# Nanobody replacements against a LAGLIDADG homing endonuclease domain

The target is a homing endonuclease LAGLIDADG domain-containing protein from the Patescibacteria group.

Target sequence: MVSADYIVGLTDGEGCFYVNLRPDATPRSKQSAVETHFYLKLRDDHLDLLKEVKEAFGCGAIYYQKERRQNHSPCYRFGINSQKDVQEVLIPFFEEHPLRGPKQVSFLLFKQIAKMVFTKEHLTSEGLEKIRRLKLTMNHRARPVREIRSPGGNVTKP

Starting nanobody, numbered sequentially along the chain: QVQLQESGGGLVQAGGSLKLSCTASGLISELGIMGWFRQIARKKREFVASIMIRIELRNYLDSVKGRFIISRDDAKNTLYLQMNSLKPEDTAVYYCAAGLRPRGFKDASEYDYWGQGTQVTVSS

Modelled complex:
Amino acid sequence: MVSADYIVGLTDGEGCFYVNLRPDATPRSKQSAVETHFYLKLRDDHLDLLKEVKEAFGCGAIYYQKERRQNHSPCYRFGINSQKDVQEVLIPFFEEHPLRGPKQVSFLLFKQIAKMVFTKEHLTSEGLEKIRRLKLTMNHRARPVREIRSPGGNVTKP
Amino acid sequence: QVQLQESGGGLVQAGGSLKLSCTASGLISELGIMGWFRQIARKKREFVASIMIRIELRNYLDSVKGRFIISRDDAKNTLYLQMNSLKPEDTAVYYCAAGLRPRGFKDASEYDYWGQGTQVTVSS
């Protein structure tokens, strides 16, 4: 069964803190226009490992991602997607067990955005613009290669 | 089946401290979650503190955060609740609870096994 340190190491290597700004993200449109997600995506031969991670957190879901292209393996994705689970389990976990790699910066920016959503700051034009800037910073600092684009919008919702 | 037994309750002056213990019949390291609830006469059991064992994540009721500390000793197979700066409103029967898998932490229905309870009384 996986430990806290194992999950930290797995997340340093394979984890993704993801913020989605929907195209209609304005103060008038809806508070759901800013989404916060955590993902671990592994090849399909790691399903049992993802089940252990899910059991350890006591929340989240596992999704199958079939790849139709030649020479591409299918994957499973573990995700923590609800604001309740992000606020009550995910964020406190990584606060108590900090990441050791570059994703620690992504986590801190993700946490700040999640806090702004919880306090409804995203409903103001100023707050939404600040979230947009924080998201751009996440992409640059968490990825040491400047040529890699933001992964936004590539993962389907559960 | 896990059997839980609390101890360490009693009478204490406001501002004082108590340390509750909960021993388990099975290995606590194999449980998913353990926690403490409290109950004032015929009211619903109130969440006090929990630890999700595998991910080592601790949660507390807001009114006890900073005053109460949940911990465990795997060698003694015992869960603890250190209660500091006690107030009269902390007076209650305290229950140890455990779950095989965490399904949340705040609701009594999310826990599978319960102790018999220990009385804590805080006088002015």

Nothing here is measured in a lab: all structures and effects on binding are computed predictions.

## Mutant 1: positions 56 and 58

The binder gets proline in place of Glu56 and aspartate in place of Arg58, both in CDR2. Glu56 rests against the target's His97 and makes a backbone hydrogen bond to it, while Arg58 forms a salt bridge with the target's Glu96.

Swap in this pair and the binder ends up much weaker in the prediction, with no reliable docked position. Proline restricts the backbone and aspartate may repel Glu96, but their effects cannot be separated. The starting design remains the parent.

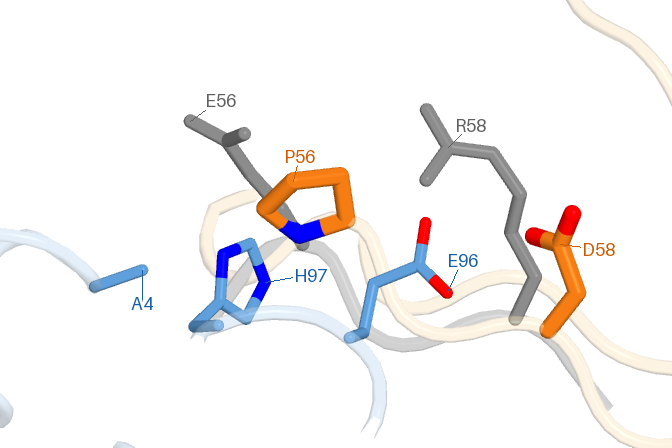
Proline in place of Glu56 and aspartate in place of Arg58 near target Glu96 and His97, with old side chains gray, new ones orange and target residues blue. The close-ups each come from a single predicted structure, whose polar contacts are dashed; a bond that most other predictions lack is treated as absent in the text.

## Mutant 2: position 104

Leucine goes in place of Gly104, a CDR3 residue that only grazes the target's Gly58.

Predicted affinity following this replacement turns out far lower, so the glycine stays. No convincing complex forms. The loop may need glycine's backbone freedom, or may lack room for a side chain.

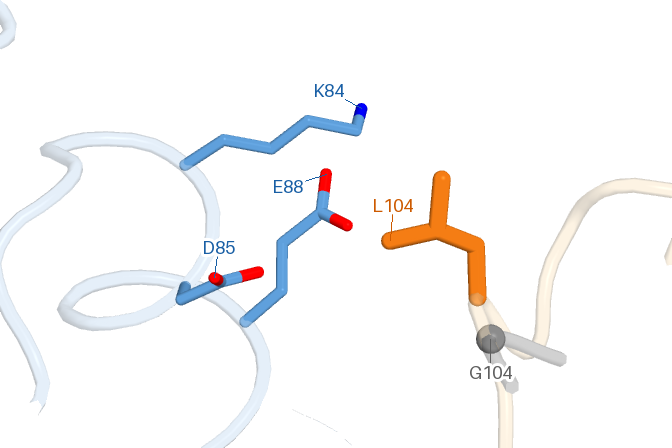
Leucine in place of Gly104, with target Lys84, Asp85 and Glu88.

## Mutant 3: positions 55 and 57

This mutant has glutamine in place of Ile55 and valine in place of Leu57, both in CDR2. Ile55 lies against the target's Ala56, Phe57 and Phe93 and makes a backbone hydrogen bond to His97. Leu57 covers the target's Val89 and Pro92.

The mutant is expected to bind far more weakly than the parent, which is kept. Its placement is uncertain. A polar amide probably suits this hydrophobic patch poorly, and valine has less reach than leucine, so either could be responsible.

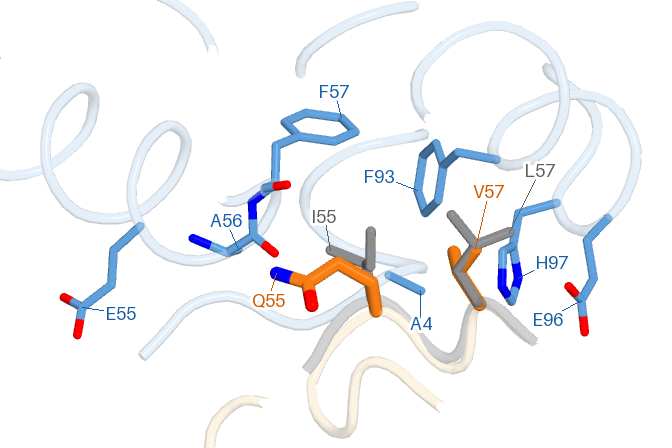
Glutamine in place of Ile55 and valine in place of Leu57, laid onto the parent's pose near target Ala56, Phe57 and Phe93.

## Mutant 4: positions 52 and 105

Here we have isoleucine in place of Met52 in CDR2 and histidine in place of Phe105 in CDR3. Met52 brushes the target's Phe57 and Val89, and Phe105 leans on its Glu88.

If we introduce both, we expect much looser binding, so neither is retained. The binder has no dependable orientation on the target. Branching near the backbone at 52 or a smaller, more polar ring at 105 might disturb the fit.

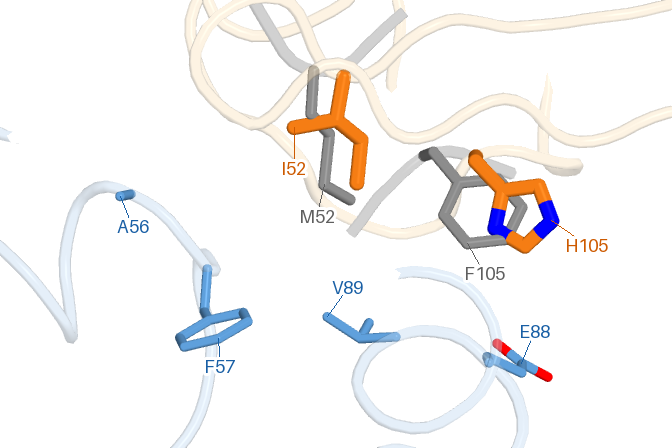
Isoleucine in place of Met52 and histidine in place of Phe105, with target Phe57, Glu88 and Val89.

## Mutant 5: positions 58 and 105

The binder takes lysine in place of Arg58, which pairs with the target's Glu96, and leucine in place of Phe105, which rests on the target's Glu88.

Together these replacements decrease predicted affinity, and both are dropped. Neither new residue holds a lasting contact. Binder Arg54 gains packing on target Ala56, but the salt bridges from binder Arg101 to target Glu55 and binder Lys106 to target Glu88 disappear. Keeping charge and hydrophobicity seems insufficient, perhaps because shape helps position CDR3.

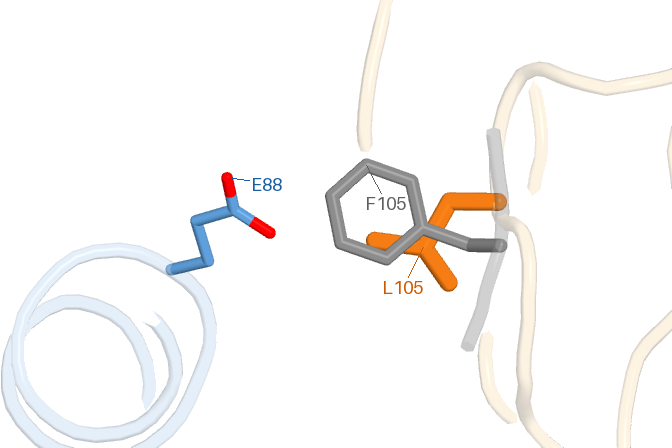
Leucine in place of Phe105, beside target Glu88.

## Mutant 6: positions 56 and 104

Next come aspartate in place of Glu56 and arginine in place of Gly104. Glu56 has its packing and backbone hydrogen bond with the target's His97, and Gly104 just reaches the target's Gly58.

With these swapped in, the modelled binder ends up weaker, and the parent stands. Asp56 still touches His97 but loses the hydrogen bond, while Arg104 finds no stable partner. The missing bond may matter, though mutant 2 also makes the loss of glycine a suspect.

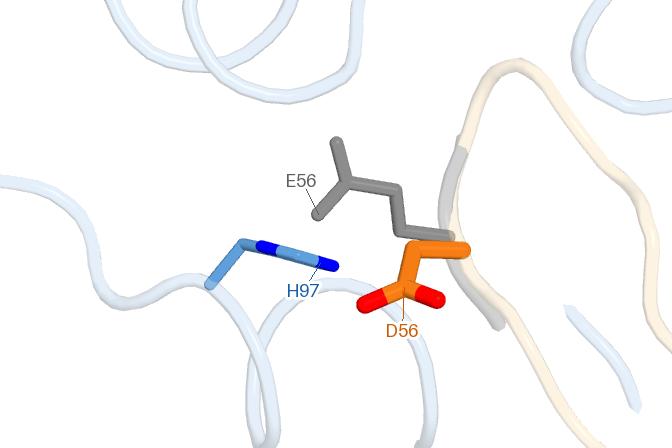
Aspartate in place of Glu56, beside target His97.

## Mutant 7: position 52

The only replacement is leucine in place of Met52, which lightly contacts the target's Phe57 and Val89.

Computed affinity turns out lower, so methionine stays. Leu52 skims the target's Ala56 and Phe57 instead. Such faint contacts explain little, but an unbranched, flexible chain may fit here better than leucine or the earlier isoleucine.

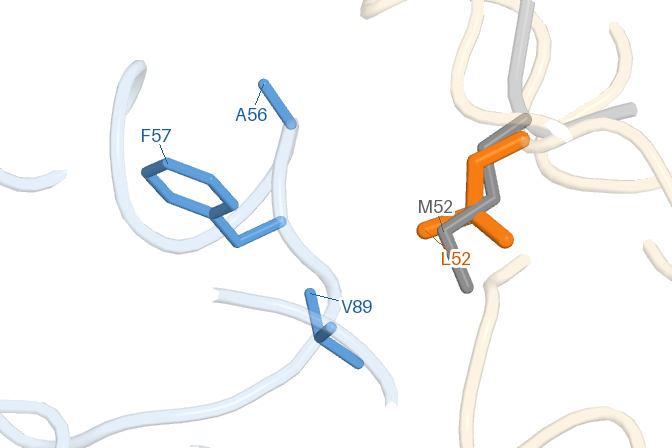
Leucine in place of Met52, with target Ala56, Phe57 and Val89.

## Mutant 8: position 59

This one puts histidine in place of Asn59, a CDR2 residue that makes only glancing contact with the target's Glu88.

The mutant is predicted to bind more strongly, and it becomes the parent. His59 forms a hydrogen bond to the backbone of Glu88. Its ring likely carries a donor into a position that the shorter asparagine cannot reach well.

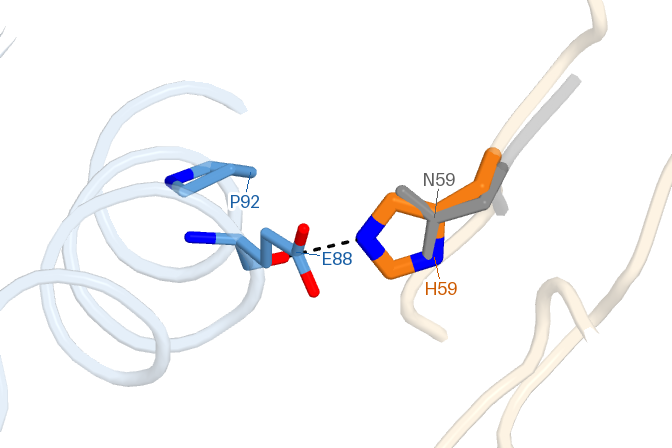
Histidine in place of Asn59, with target Glu88 and Pro92.

## Mutant 9: position 105

Now glycine goes in place of Phe105, removing the ring that lies against the target's Glu88.

If we introduce it, the prediction shows looser binding, so phenylalanine is kept. Gly105 has no persistent contact, and binder Lys106 loses its salt bridge to Glu88, as in mutant 5. The ring probably both supplies packing and steadies the neighboring lysine.

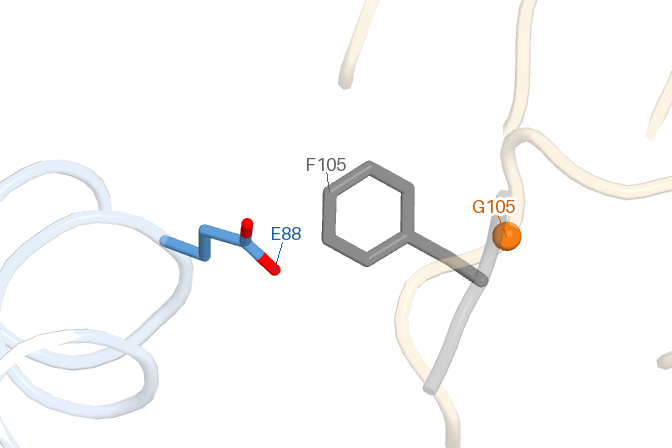
Glycine in place of Phe105, beside target Glu88.

## Mutant 10: positions 54 and 57

CDR2 receives serine in place of Arg54 and histidine in place of Leu57. In this parent, Arg54 lightly brushes the target's Val2, Ser3, Ala4, Glu55 and Ala56, while Leu57 sits on its Val89, Pro92 and Phe93.

The pair sharply decreases predicted affinity and is discarded. No well-defined complex emerges. A polar ring on that hydrophobic surface is a plausible cause, although the serine may contribute.

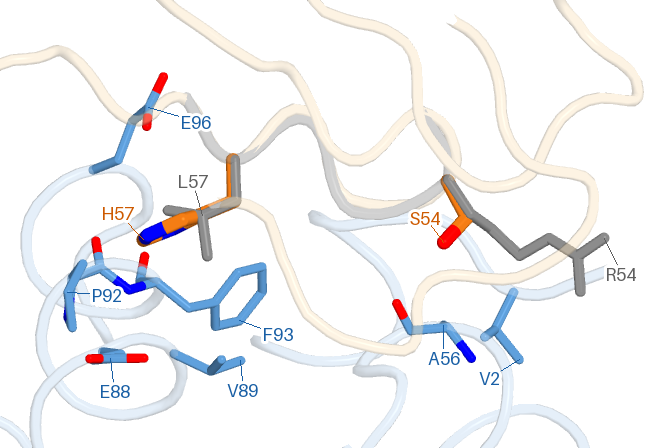
Serine in place of Arg54 and histidine in place of Leu57, laid onto the parent's pose near target Val2, Ala56, Val89, Pro92 and Phe93.

## Mutant 11: position 101

Phenylalanine goes in place of Arg101 in CDR3. The arginine forms a salt bridge with the target's Glu55 in the starting design, but hardly reaches it in the current parent.

Swap it in and the binder is predicted to bind about like the parent, which stays. Phe101 lies against Glu55, while binder Arg58 loses a backbone hydrogen bond to target Glu96. A positive charge at 101 appears dispensable.

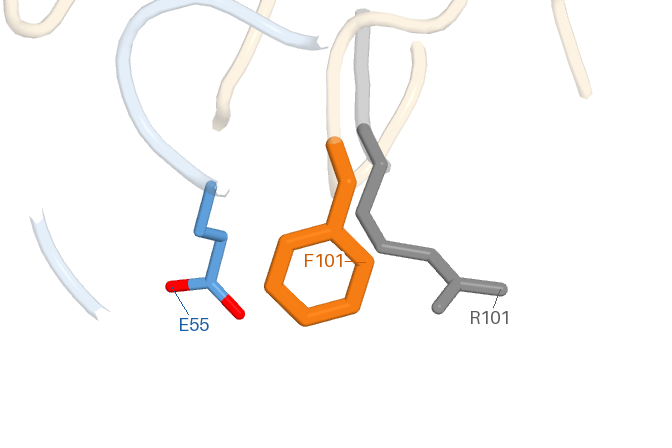
Phenylalanine in place of Arg101, beside target Glu55.

## Mutant 12: positions 55 and 102

This mutant carries methionine in place of Ile55 and leucine in place of Pro102. Ile55 occupies the patch formed by the target's Ala56, Phe57 and Phe93, and Pro102 in CDR3 rests on the target's Gly58.

Predicted affinity turns out far lower, and neither replacement is kept. Met55 preserves the old contacts and adds target Ile7, and Leu102 still meets Gly58. Binder Glu56 gains packing on target His97, while binder Arg58 loses its backbone hydrogen bond to target Glu96. These contacts do not explain so large a drop, though losing proline's rigidity might contribute.

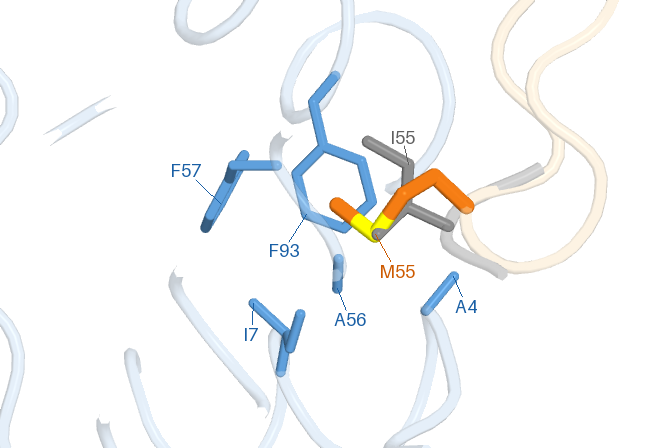
Methionine in place of Ile55, with target Ile7, Ala56, Phe57 and Phe93.

## Mutant 13: positions 54 and 59

The binder gets glutamine in place of Arg54, which skims the target's N-terminal residues, Glu55 and Ala56. It also gets asparagine in place of His59, which hydrogen-bonds to the backbone of target Glu88.

This mutant is expected to bind much more weakly, so the parent is unchanged. Gln54 lies against target Met1 and makes a backbone-to-backbone hydrogen bond with Ala4, but Asn59 only grazes Glu88. Undoing the gain from mutant 8 likely explains part of the loss, and glutamine's share is unknown.

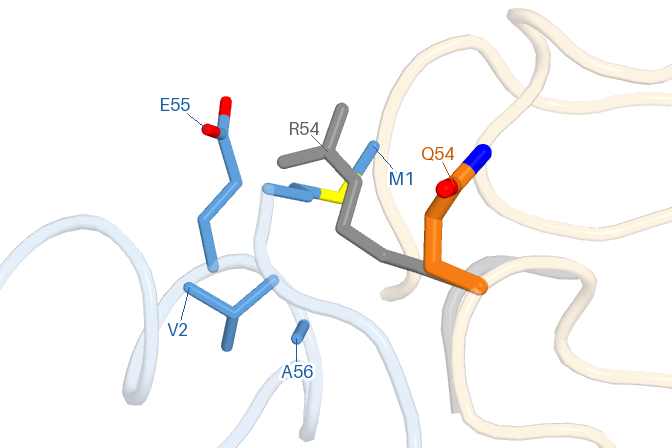
Glutamine in place of Arg54, with target Met1, Val2, Glu55 and Ala56.

## Mutant 14: position 57

Arginine goes in place of Leu57, which covers the target's Val89, Pro92 and Phe93.

If we introduce it, we expect far looser binding, so leucine stays. The binder no longer docks convincingly. Despite the target's nearby glutamates, this spot seems to need a hydrophobic side chain of leucine's size, which also fits the earlier mutants carrying valine and histidine.

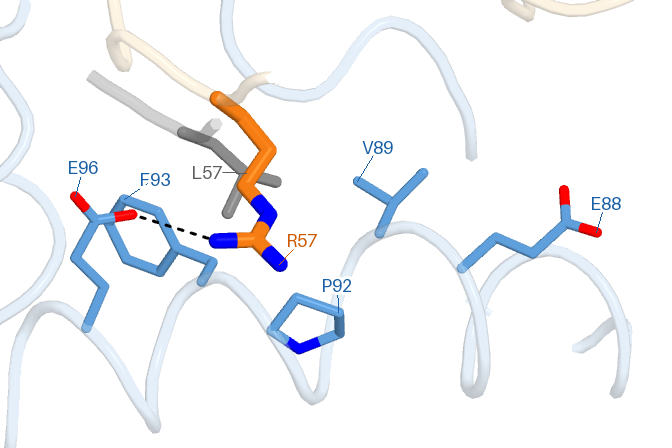
Arginine in place of Leu57, with target Glu88, Val89, Pro92, Phe93 and Glu96.

## Mutant 15: positions 58 and 101

Here we have proline in place of Arg58 and serine in place of Arg101. Arg58 makes a salt bridge and a backbone hydrogen bond with the target's Glu96, while Arg101 scarcely contacts the target's Glu55.

The pair increases predicted affinity, and this mutant becomes the parent. Pro58 settles against Glu96, Ser101 has no lasting contact, and binder Met52 now packs against target Val89. Proline may stiffen CDR2 in a useful shape, but neither replacement is tested alone. The Glu96 salt bridge is evidently not required.

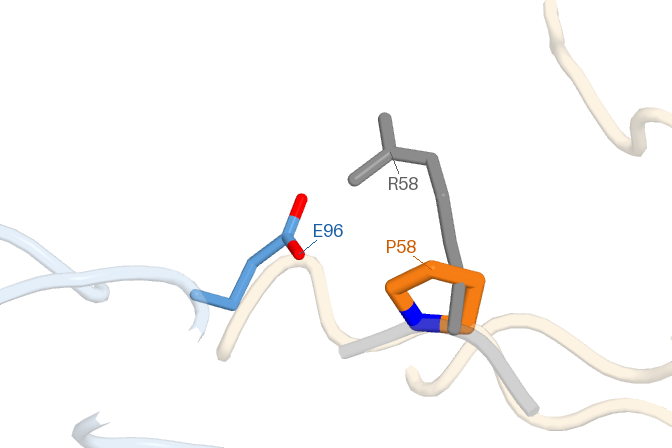
Proline in place of Arg58, beside target Glu96.

## Mutant 16: position 55

Leucine goes in place of Ile55, which contacts the target's Ala56, Phe57 and Phe93 and makes a backbone hydrogen bond to His97.

Swap it in and the binder ends up stronger in the prediction, making this the new parent. Leu55 keeps the same partners, while binder Leu57 loses its packing on target Val89. The contacts offer no clear reason for the gain, but moving the branch farther from the backbone may improve the fit.

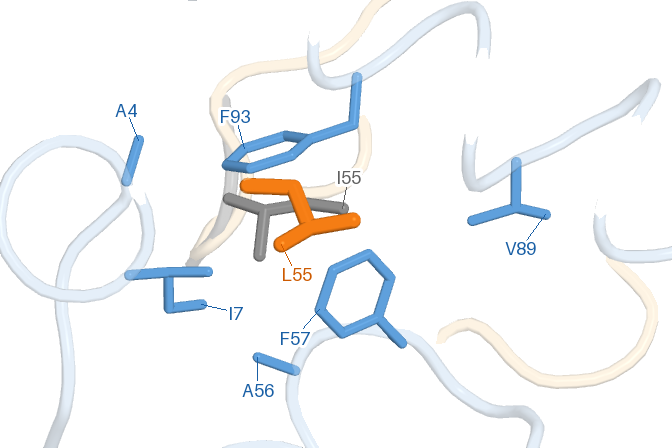
Leucine in place of Ile55, with target Ala56, Phe57, Val89 and Phe93.

## Mutant 17: positions 55 and 57

This mutant has glutamate in place of Leu55 and arginine in place of Leu57. Leu55 sits on the target's Ala56, Phe57 and Phe93, and Leu57 now lies against its Pro92, Phe93 and Glu96.

Computed affinity turns out far lower, and the parent is retained. No credible bound arrangement is found. Burying charges against a largely nonpolar surface is probably costly, though Arg57 alone does comparable damage in mutant 14.

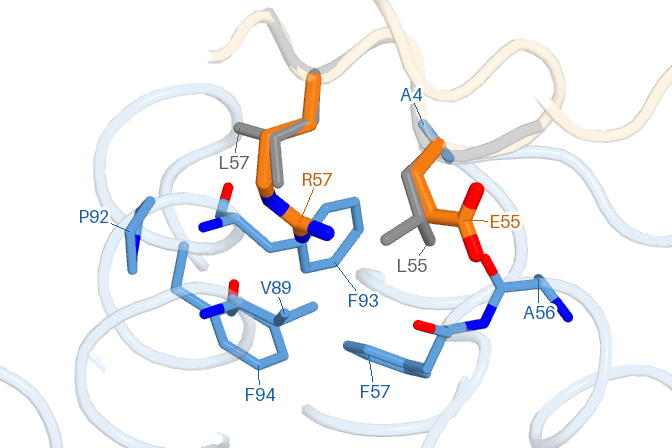
Glutamate in place of Leu55 and arginine in place of Leu57, laid onto the parent's pose near target Ala56, Phe57, Pro92 and Phe93.

## What the predictions favor on this target

The best design is mutant 16, which carries Leu55, Pro58, His59 and Ser101. It is predicted to bind far better than the start, with a confidently modelled interface.

Final sequence: QVQLQESGGGLVQAGGSLKLSCTASGLISELGIMGWFRQIARKKREFVASIMIRLELPHYLDSVKGRFIISRDDAKNTLYLQMNSLKPEDTAVYYCAAGLSPRGFKDASEYDYWGQGTQVTVSS

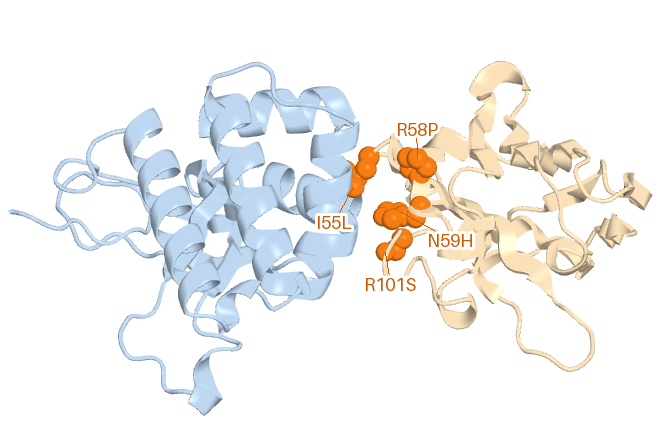
The whole final complex, with the target pale blue, the binder pale orange and side chains that differ from the start as orange spheres.

The predictions favor a hydrophobic CDR2 laid across the target's helices. Leucine at binder position 55 covers target Ala56, Phe57 and Phe93, leucine at 57 covers Pro92 and Phe93, and flexible Met52 reaches Val89. Hydrogen bonds surround this core: binder Arg54, Leu55 and Glu56 make backbone bonds at target Ala4 and His97, and binder His59 reaches the backbone of target Glu88.

In CDR3, they favor keeping Gly104, the Phe105 ring against target Glu88, and Lys106 as that glutamate's salt-bridge partner. Pro102 remains on target Gly58. Positive charge is unnecessary at binder positions 58 and 101, where proline and serine do well together.

The main things to avoid are polar or charged side chains at 55 and 57, bulk at 104, branching at 52 and loss of the phenyl ring at 105, though some of this evidence comes from paired replacements.